# Mutating a minibinder against ribosomal protein L30e

The target is archaeal L30e, a protein of the 50S ribosomal subunit.

Target sequence: MPIRLTRFHTPEERAVIERISQEVSVVKETGEIVYGAESTIQALQTETAQIVLITRYGKREIINKLKYLCKLSDTPFFMFPGDVRELGEACDRSHGISALAVLNPGSSDILKLNQGEDIESR

The site is a largely helical surface, with hydrophobic side chains flanked by acidic loop residues. The binder is a 65-residue minibinder.

Starting binder: SKKFPKSILKFVRKNGKLKKLLKKYEKKQGMDTKSLIKLMETNDKAFAAFIKFIEEEIKKNKKKQ

Structure prediction before any mutation:
Amino acid sequence: MPIRLTRFHTPEERAVIERISQEVSVVKETGEIVYGAESTIQALQTETAQIVLITRYGKREIINKLKYLCKLSDTPFFMFPGDVRELGEACDRSHGISALAVLNPGSSDILKLNQGEDIESR
Amino acid sequence: SKKFPKSILKFVRKNGKLKKLLKKYEKKQGMDTKSLIKLMETNDKAFAAFIKFIEEEIKKNKKKQ
Repeated sequence: MPIRLTRFHTPEERAVIERISQEVSVVKETGEIVYGAESTIQALQTETAQIVLITRYGKREIINKLKYLCKLSDTPFFMFPGDVRELGEACDRSHGISALAVLNPGSSDILKLNQGEDIESR
Repeated sequence: SKKFPKSILKFVRKNGKLKKLLKKYEKKQGMDTKSLIKLMETNDKAFAAFIKFIEEEIKKNKKKQ
């Protein structure tokens, strides 16, 4: 197992992480998803992203830029309560990712994340 | 930072809807694209004014639907 962060997840955060892992698995089978900050920016540029997930813990510049671009594109985003390694693991990827874009939710409920508030206050 | 406004404006120029809004803002300001981009990259208030314009235009378009 890779070394985990020293930060403990609350039961609520763990539930969100597990839900995202489940929903991403469904998108992979029945929809369309792209991974990574650059692919996410490209999806926002082409107006094909329906929702974006962004790591809460990672390089501040990348996180701030992605949030800003989502707002400018009028694209919903969700702050994943983990770091790049944890988001990668939730997506069953061998590498950490700072963001992903869902192009087609397929039969998943991934778009329902848009109904809740951003876990990060503001 | 100078890097942030520059990267956002690069995105705006490549995004179809935002590029149209930039053109609309250019006409409103009476400035050519190159001069306006340079101003927004170097002046925080100019950048913020443009962003506010975009946000207001998005809000207007949602209410028309």

All structures and outcomes here are computed, not measured. Each candidate mutates the baseline, the best binder so far.

## p.Ile8Met + p.Phe11Met + p.Leu18Ala + p.Phe47Ile

Problem: Is predicted binding preserved, improved or reduced following these mutations?

Solution: Greatly reduced. In the baseline, Ile8 and Phe47 rest against target Tyr68, Leu18 meets target Leu72, and Phe11 spans target Ile41, Leu44, Gln45 and Leu69. The candidate cannot be placed reliably, perhaps because so much hydrophobic surface is reshaped.

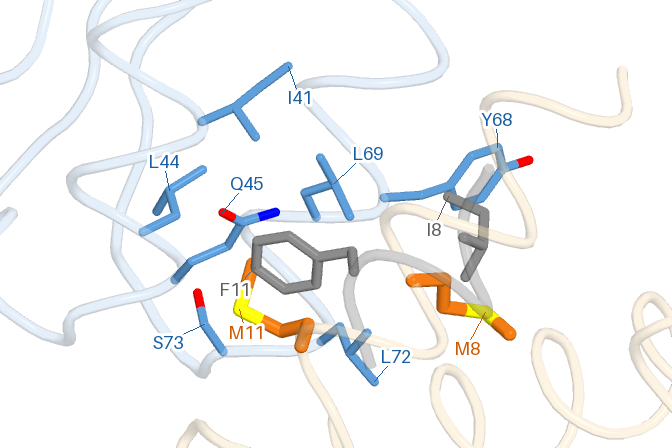
p.Phe11Met + p.Ile8Met near target Leu44, Tyr68 and Leu69, with old side chains gray, new ones orange and target residues blue. Only one of the repeated predictions is pictured each time, with dashes for its possible hydrogen bonds; the description keeps to bonds found in a majority of the models.

## p.Phe11Met + p.Leu18Met

Problem: Does this pair disrupt the modelled association?

Solution: Yes, severely. No dependable pose emerges. Methionine is hydrophobic but flexible, and may not reproduce the broad ring of Phe11 or the branched fit of Leu18.

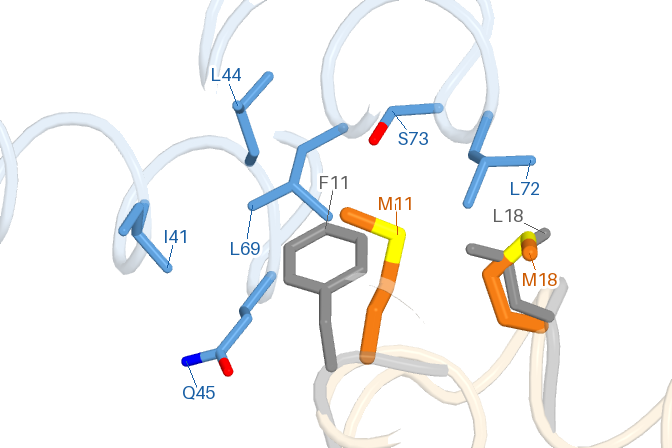
p.Phe11Met + p.Leu18Met laid onto the baseline pose, near target Leu44, Leu69 and Leu72.

## p.Phe11Leu + p.Lys62Gln

Problem: Is predicted binding tighter, looser or the same?

Solution: Looser. The binder sits differently, and neither new residue keeps a consistent target contact. Both the Phe11 packing and the salt bridge from Lys62, in helix 4, to target Asp74 disappear; either loss could matter.

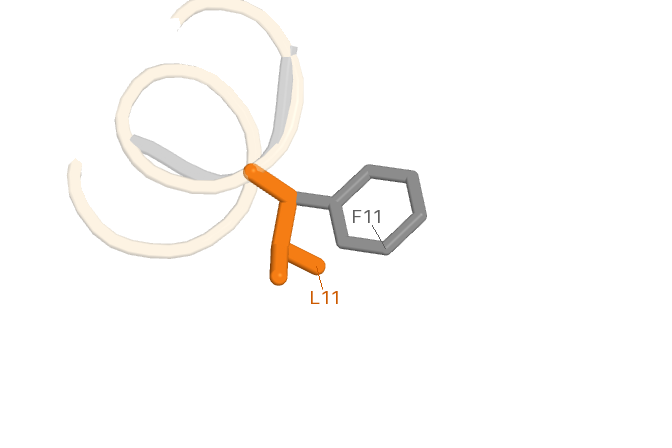
p.Phe11Leu, with the old binder laid onto the new pose and no target residue near enough to draw.

## p.Phe4Leu + p.Lys62Glu

Problem: How does this candidate compare with the baseline?

Solution: It is predicted to bind worse. Its placement is uncertain. Leucine removes a helix 1 ring that lay against target Tyr68, while glutamate could repel target Asp74, which lysine attracted.

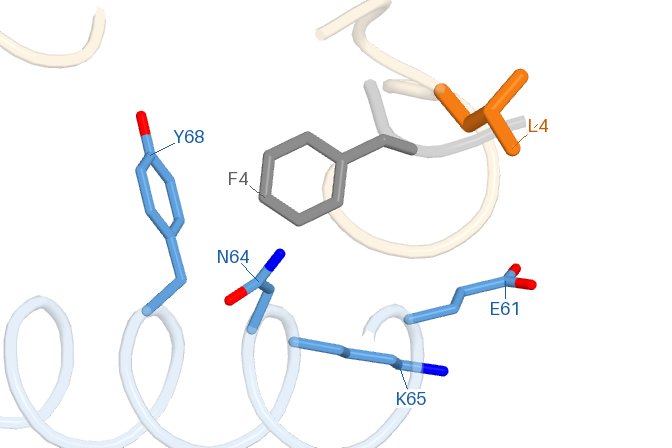
p.Phe4Leu laid onto the baseline pose, near target Lys65 and Tyr68.

## p.Lys3Glu + p.Asn15His

Problem: How does this variant stack up on predicted binding?

Solution: Ahead, and it becomes the baseline. In the binder's loop, Asn15 hydrogen-bonded to the backbone of target Leu44 and touched target Glu47. His15 gives up that bond but lies against both Gln45 and Glu47, while binder Phe11 gains target Ser73. Wider packing may explain the gain, though Glu3, which like Lys3 has no regular target partner, could act indirectly.

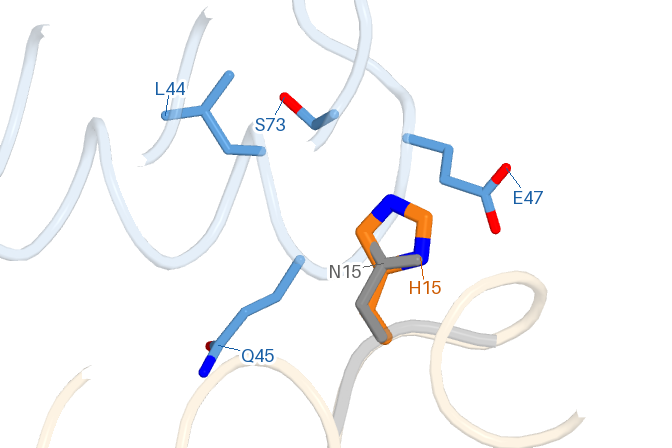
p.Asn15His near target Leu44, Gln45, Glu47 and Ser73.

## p.Ile8Val + p.Ile54Val

Problem: How does this pair look for binding?

Solution: Promising: predicted binding improves, and both valines are kept. Each is one methylene smaller than isoleucine. Val8 retains target Tyr68 but releases Leu69; Val54 still meets target Leu72. These contacts do not explain the gain.

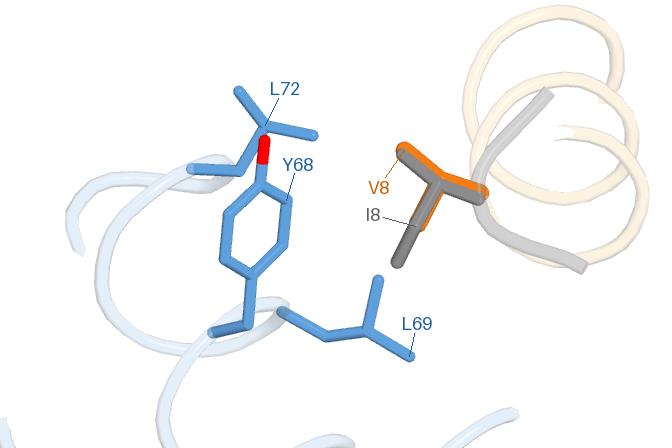
p.Ile8Val near target Tyr68, Leu69 and Leu72.

## p.Ile51Glu + p.Ile58Asn + p.Lys62Arg

Problem: Is predicted binding preserved, improved or reduced by these helix 4 mutations?

Solution: Improved, and all three carry forward. Glu51 drops isoleucine's contact with target Leu72 but adds a hydrogen bond to target Tyr68. Asn58 stays against target Asp74 and adds a hydrogen bond to the Leu72 backbone. Arg62 maintains the Asp74 salt bridge. Polar partners plausibly suit this edge of the site. Elsewhere, target Ser73 exchanges binder Phe11 for His15 and Leu18, and binder Phe4 loses target Lys65.

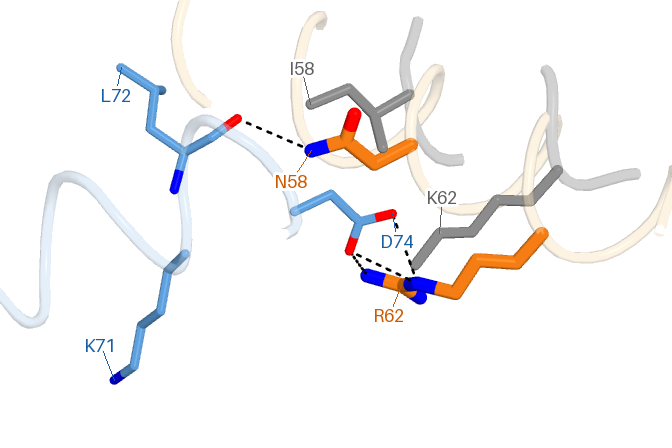
p.Ile58Asn + p.Lys62Arg near target Lys71, Leu72 and Asp74.

## p.Phe11Leu + p.Leu18Ile

Problem: Does this pair disrupt the modelled association?

Solution: Yes, severely. The complex has no trustworthy arrangement. Leucine covers less of the target's hydrophobic patch than Phe11, and isoleucine's earlier branch may fit target Leu72 and Ser73 less well than Leu18.

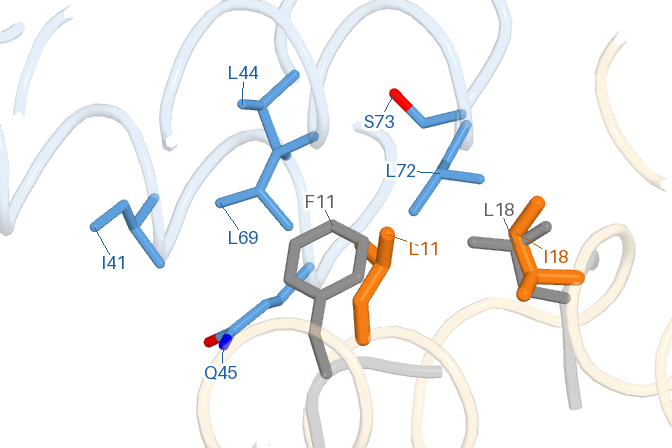
p.Phe11Leu + p.Leu18Ile near target Leu44, Leu69 and Leu72.

## p.His15Tyr + p.Lys17Asn

Problem: What is the verdict on predicted binding: tighter, looser or the same?

Solution: Much looser. The pose is unresolved. Tyrosine may be too bulky for the place of His15 beside target Gln45, Glu47 and Ser73. Asparagine lacks the charge and reach of Lys17, whose side chain hydrogen-bonded to the target's Ser73 backbone.

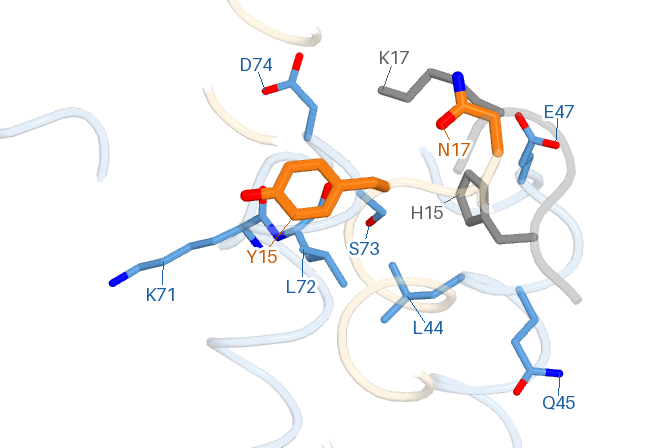
p.His15Tyr + p.Lys17Asn laid onto the baseline pose, near target Gln45, Glu47 and Ser73.

## p.Phe4Met + p.Lys17Glu

Problem: How does this candidate compare with the baseline?

Solution: It is expected to bind far worse. No convincing pose is found. Methionine removes the aromatic contact with target Tyr68, and Glu17 brings a probably unwelcome negative charge near target Glu47 and Asp74.

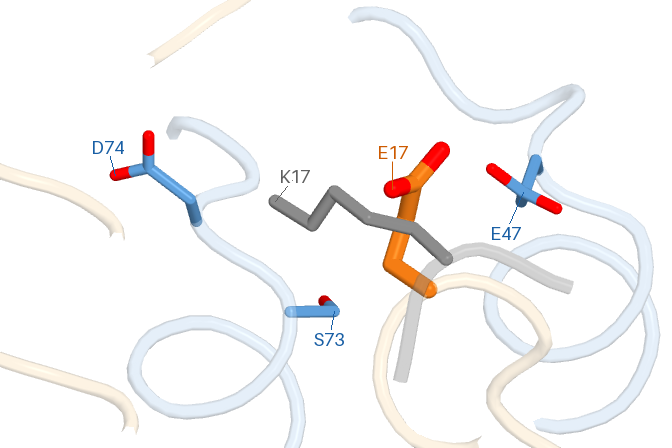
p.Lys17Glu laid onto the baseline pose, near target Glu47, Ser73 and Asp74.

## p.Lys17Arg + p.Lys19Asn + p.Glu51Tyr + p.Lys64Asn

Problem: How does this variant stack up on predicted binding?

Solution: Ahead, making it the new baseline. Arg17 keeps the positive charge and the backbone hydrogen bond to target Glu47, but not the bond to Ser73. Tyr51 trades glutamate's hydrogen bond for packing across target Tyr68 and Leu72. Binder positions 19 and 64 have no lasting target contact before or after.

Binder Phe4, Phe11 and Phe47 regain target Lys65, Ser73 and Tyr68, respectively, while binder His15 leaves Ser73. Fuller aromatic packing may help, but no mutation is tested alone.

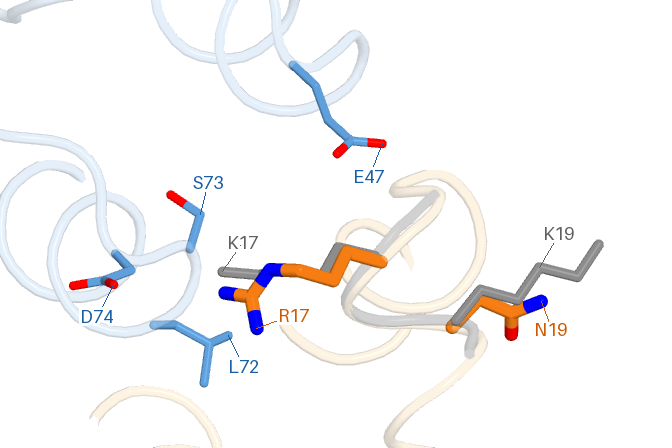
p.Lys17Arg + p.Lys19Asn near target Glu47, Ser73 and Asp74.

## p.Val8Ile + p.His15Thr + p.Arg17Phe + p.Tyr51Val

Problem: How does this combination look for binding?

Solution: Very poor: predicted binding deteriorates sharply. Ile8 recovers target Leu69, and Val51 keeps tyrosine's partners. However, Thr15 loses target Glu47, and Phe17 rests against Glu47 and Ser73 without the backbone hydrogen bond. Binder Phe11 and Leu18 both lose target Ser73. A weaker hold around Glu47 is one plausible cause.

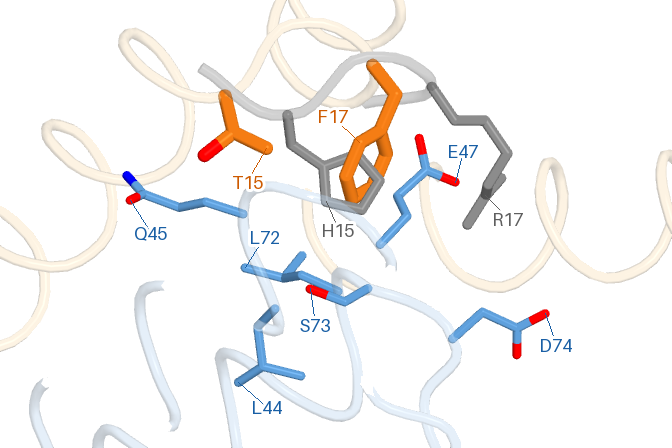
p.Arg17Phe + p.His15Thr near target Gln45, Glu47 and Ser73.

## p.Ser7Lys + p.Leu18Asn

Problem: Is predicted binding preserved, improved or reduced following this pair?

Solution: Greatly reduced. The binder's position becomes uncertain. Ser7 only grazes target Lys65, which a lysine could repel. Polar Asn18 is probably a poor substitute for leucine against target Leu72.

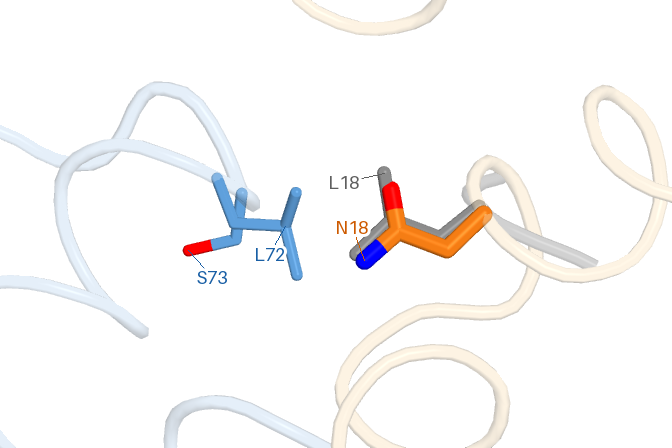
p.Leu18Asn laid onto the baseline pose, near target Leu72 and Ser73.

## p.His15Asp + p.Phe47Ile

Problem: Does this pair disrupt the modelled association?

Solution: Yes, severely. No reliable pose remains. Aspartate may repel target Glu47, which histidine lay against, and isoleucine removes a helix 4 ring from beside target Tyr68.

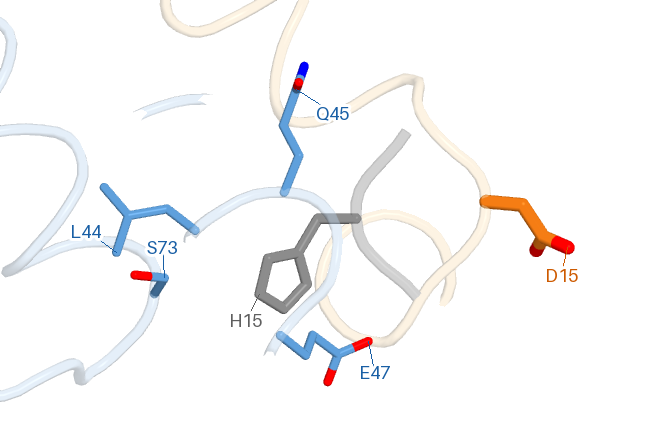
p.His15Asp laid onto the baseline pose, near target Gln45 and Glu47.

## p.Phe4Tyr + p.Leu18Phe

Problem: Is predicted binding tighter, looser or the same?

Solution: Much looser. The candidate cannot be positioned with confidence. Tyrosine adds a hydroxyl where Phe4 meets target Lys65 and Tyr68, and Phe18 adds bulk by target Leu72 and Ser73. Either could spoil a close fit.

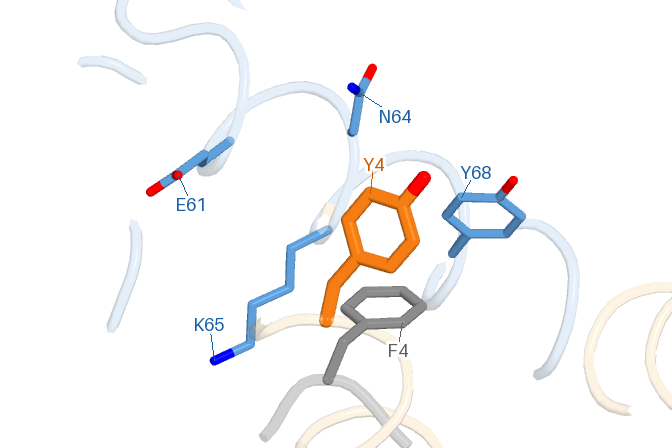
p.Phe4Tyr near target Lys65 and Tyr68.

## p.Ser7Ala + p.Leu18Met

Problem: How does this candidate compare with the baseline?

Solution: It is predicted to bind worse. Ala7 still only brushes target Lys65, and Met18 keeps target Leu72 and Ser73, but binder Phe11 loses target Ile41. The packing may have shifted subtly; the contacts explain little more.

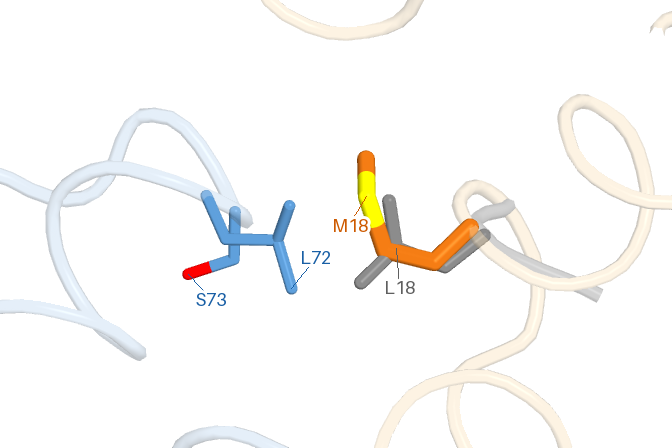
p.Leu18Met near target Leu72 and Ser73.

## The resulting binder

The best design is the candidate that introduces p.Lys17Arg + p.Lys19Asn + p.Glu51Tyr + p.Lys64Asn. It also retains p.Lys3Glu + p.Ile8Val + p.Asn15His + p.Ile54Val + p.Ile58Asn + p.Lys62Arg. Its modelled interface is confident, and its predicted binding is far better than the starting binder's.

Final binder: SKEFPKSVLKFVRKHGRLNKLLKKYEKKQGMDTKSLIKLMETNDKAFAAFYKFVEEENKKNRKNQ

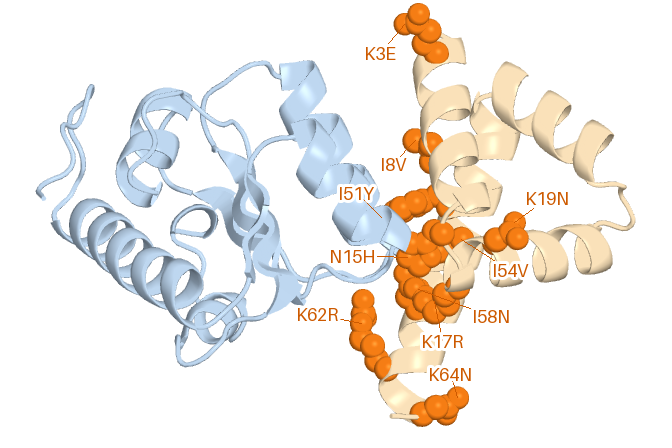
The whole final complex, with the target pale blue, the binder pale orange and side chains that differ from the start as orange spheres.

## What the target wants

The predictions favor a hydrophobic center: binder Phe11 over target Ile41, Leu44 and Leu69; binder Phe4, Val8, Phe47 and Tyr51 around target Tyr68; and binder Leu18 and Val54 against target Leu72. Position 51 also accepts a hydrogen-bonding glutamate.

At the edges, they favor polar or positive side chains: binder His15 and Arg17 by target Glu47, Asn58 bonding to the target's Leu72 backbone, and Arg62 pairing with target Asp74.

They disfavor acids at binder positions 15, 17 and 62, and every tested replacement of Phe4, Phe11, Leu18 or Phe47, even conservative ones. Because mutations always come in groups, each preference remains an inference.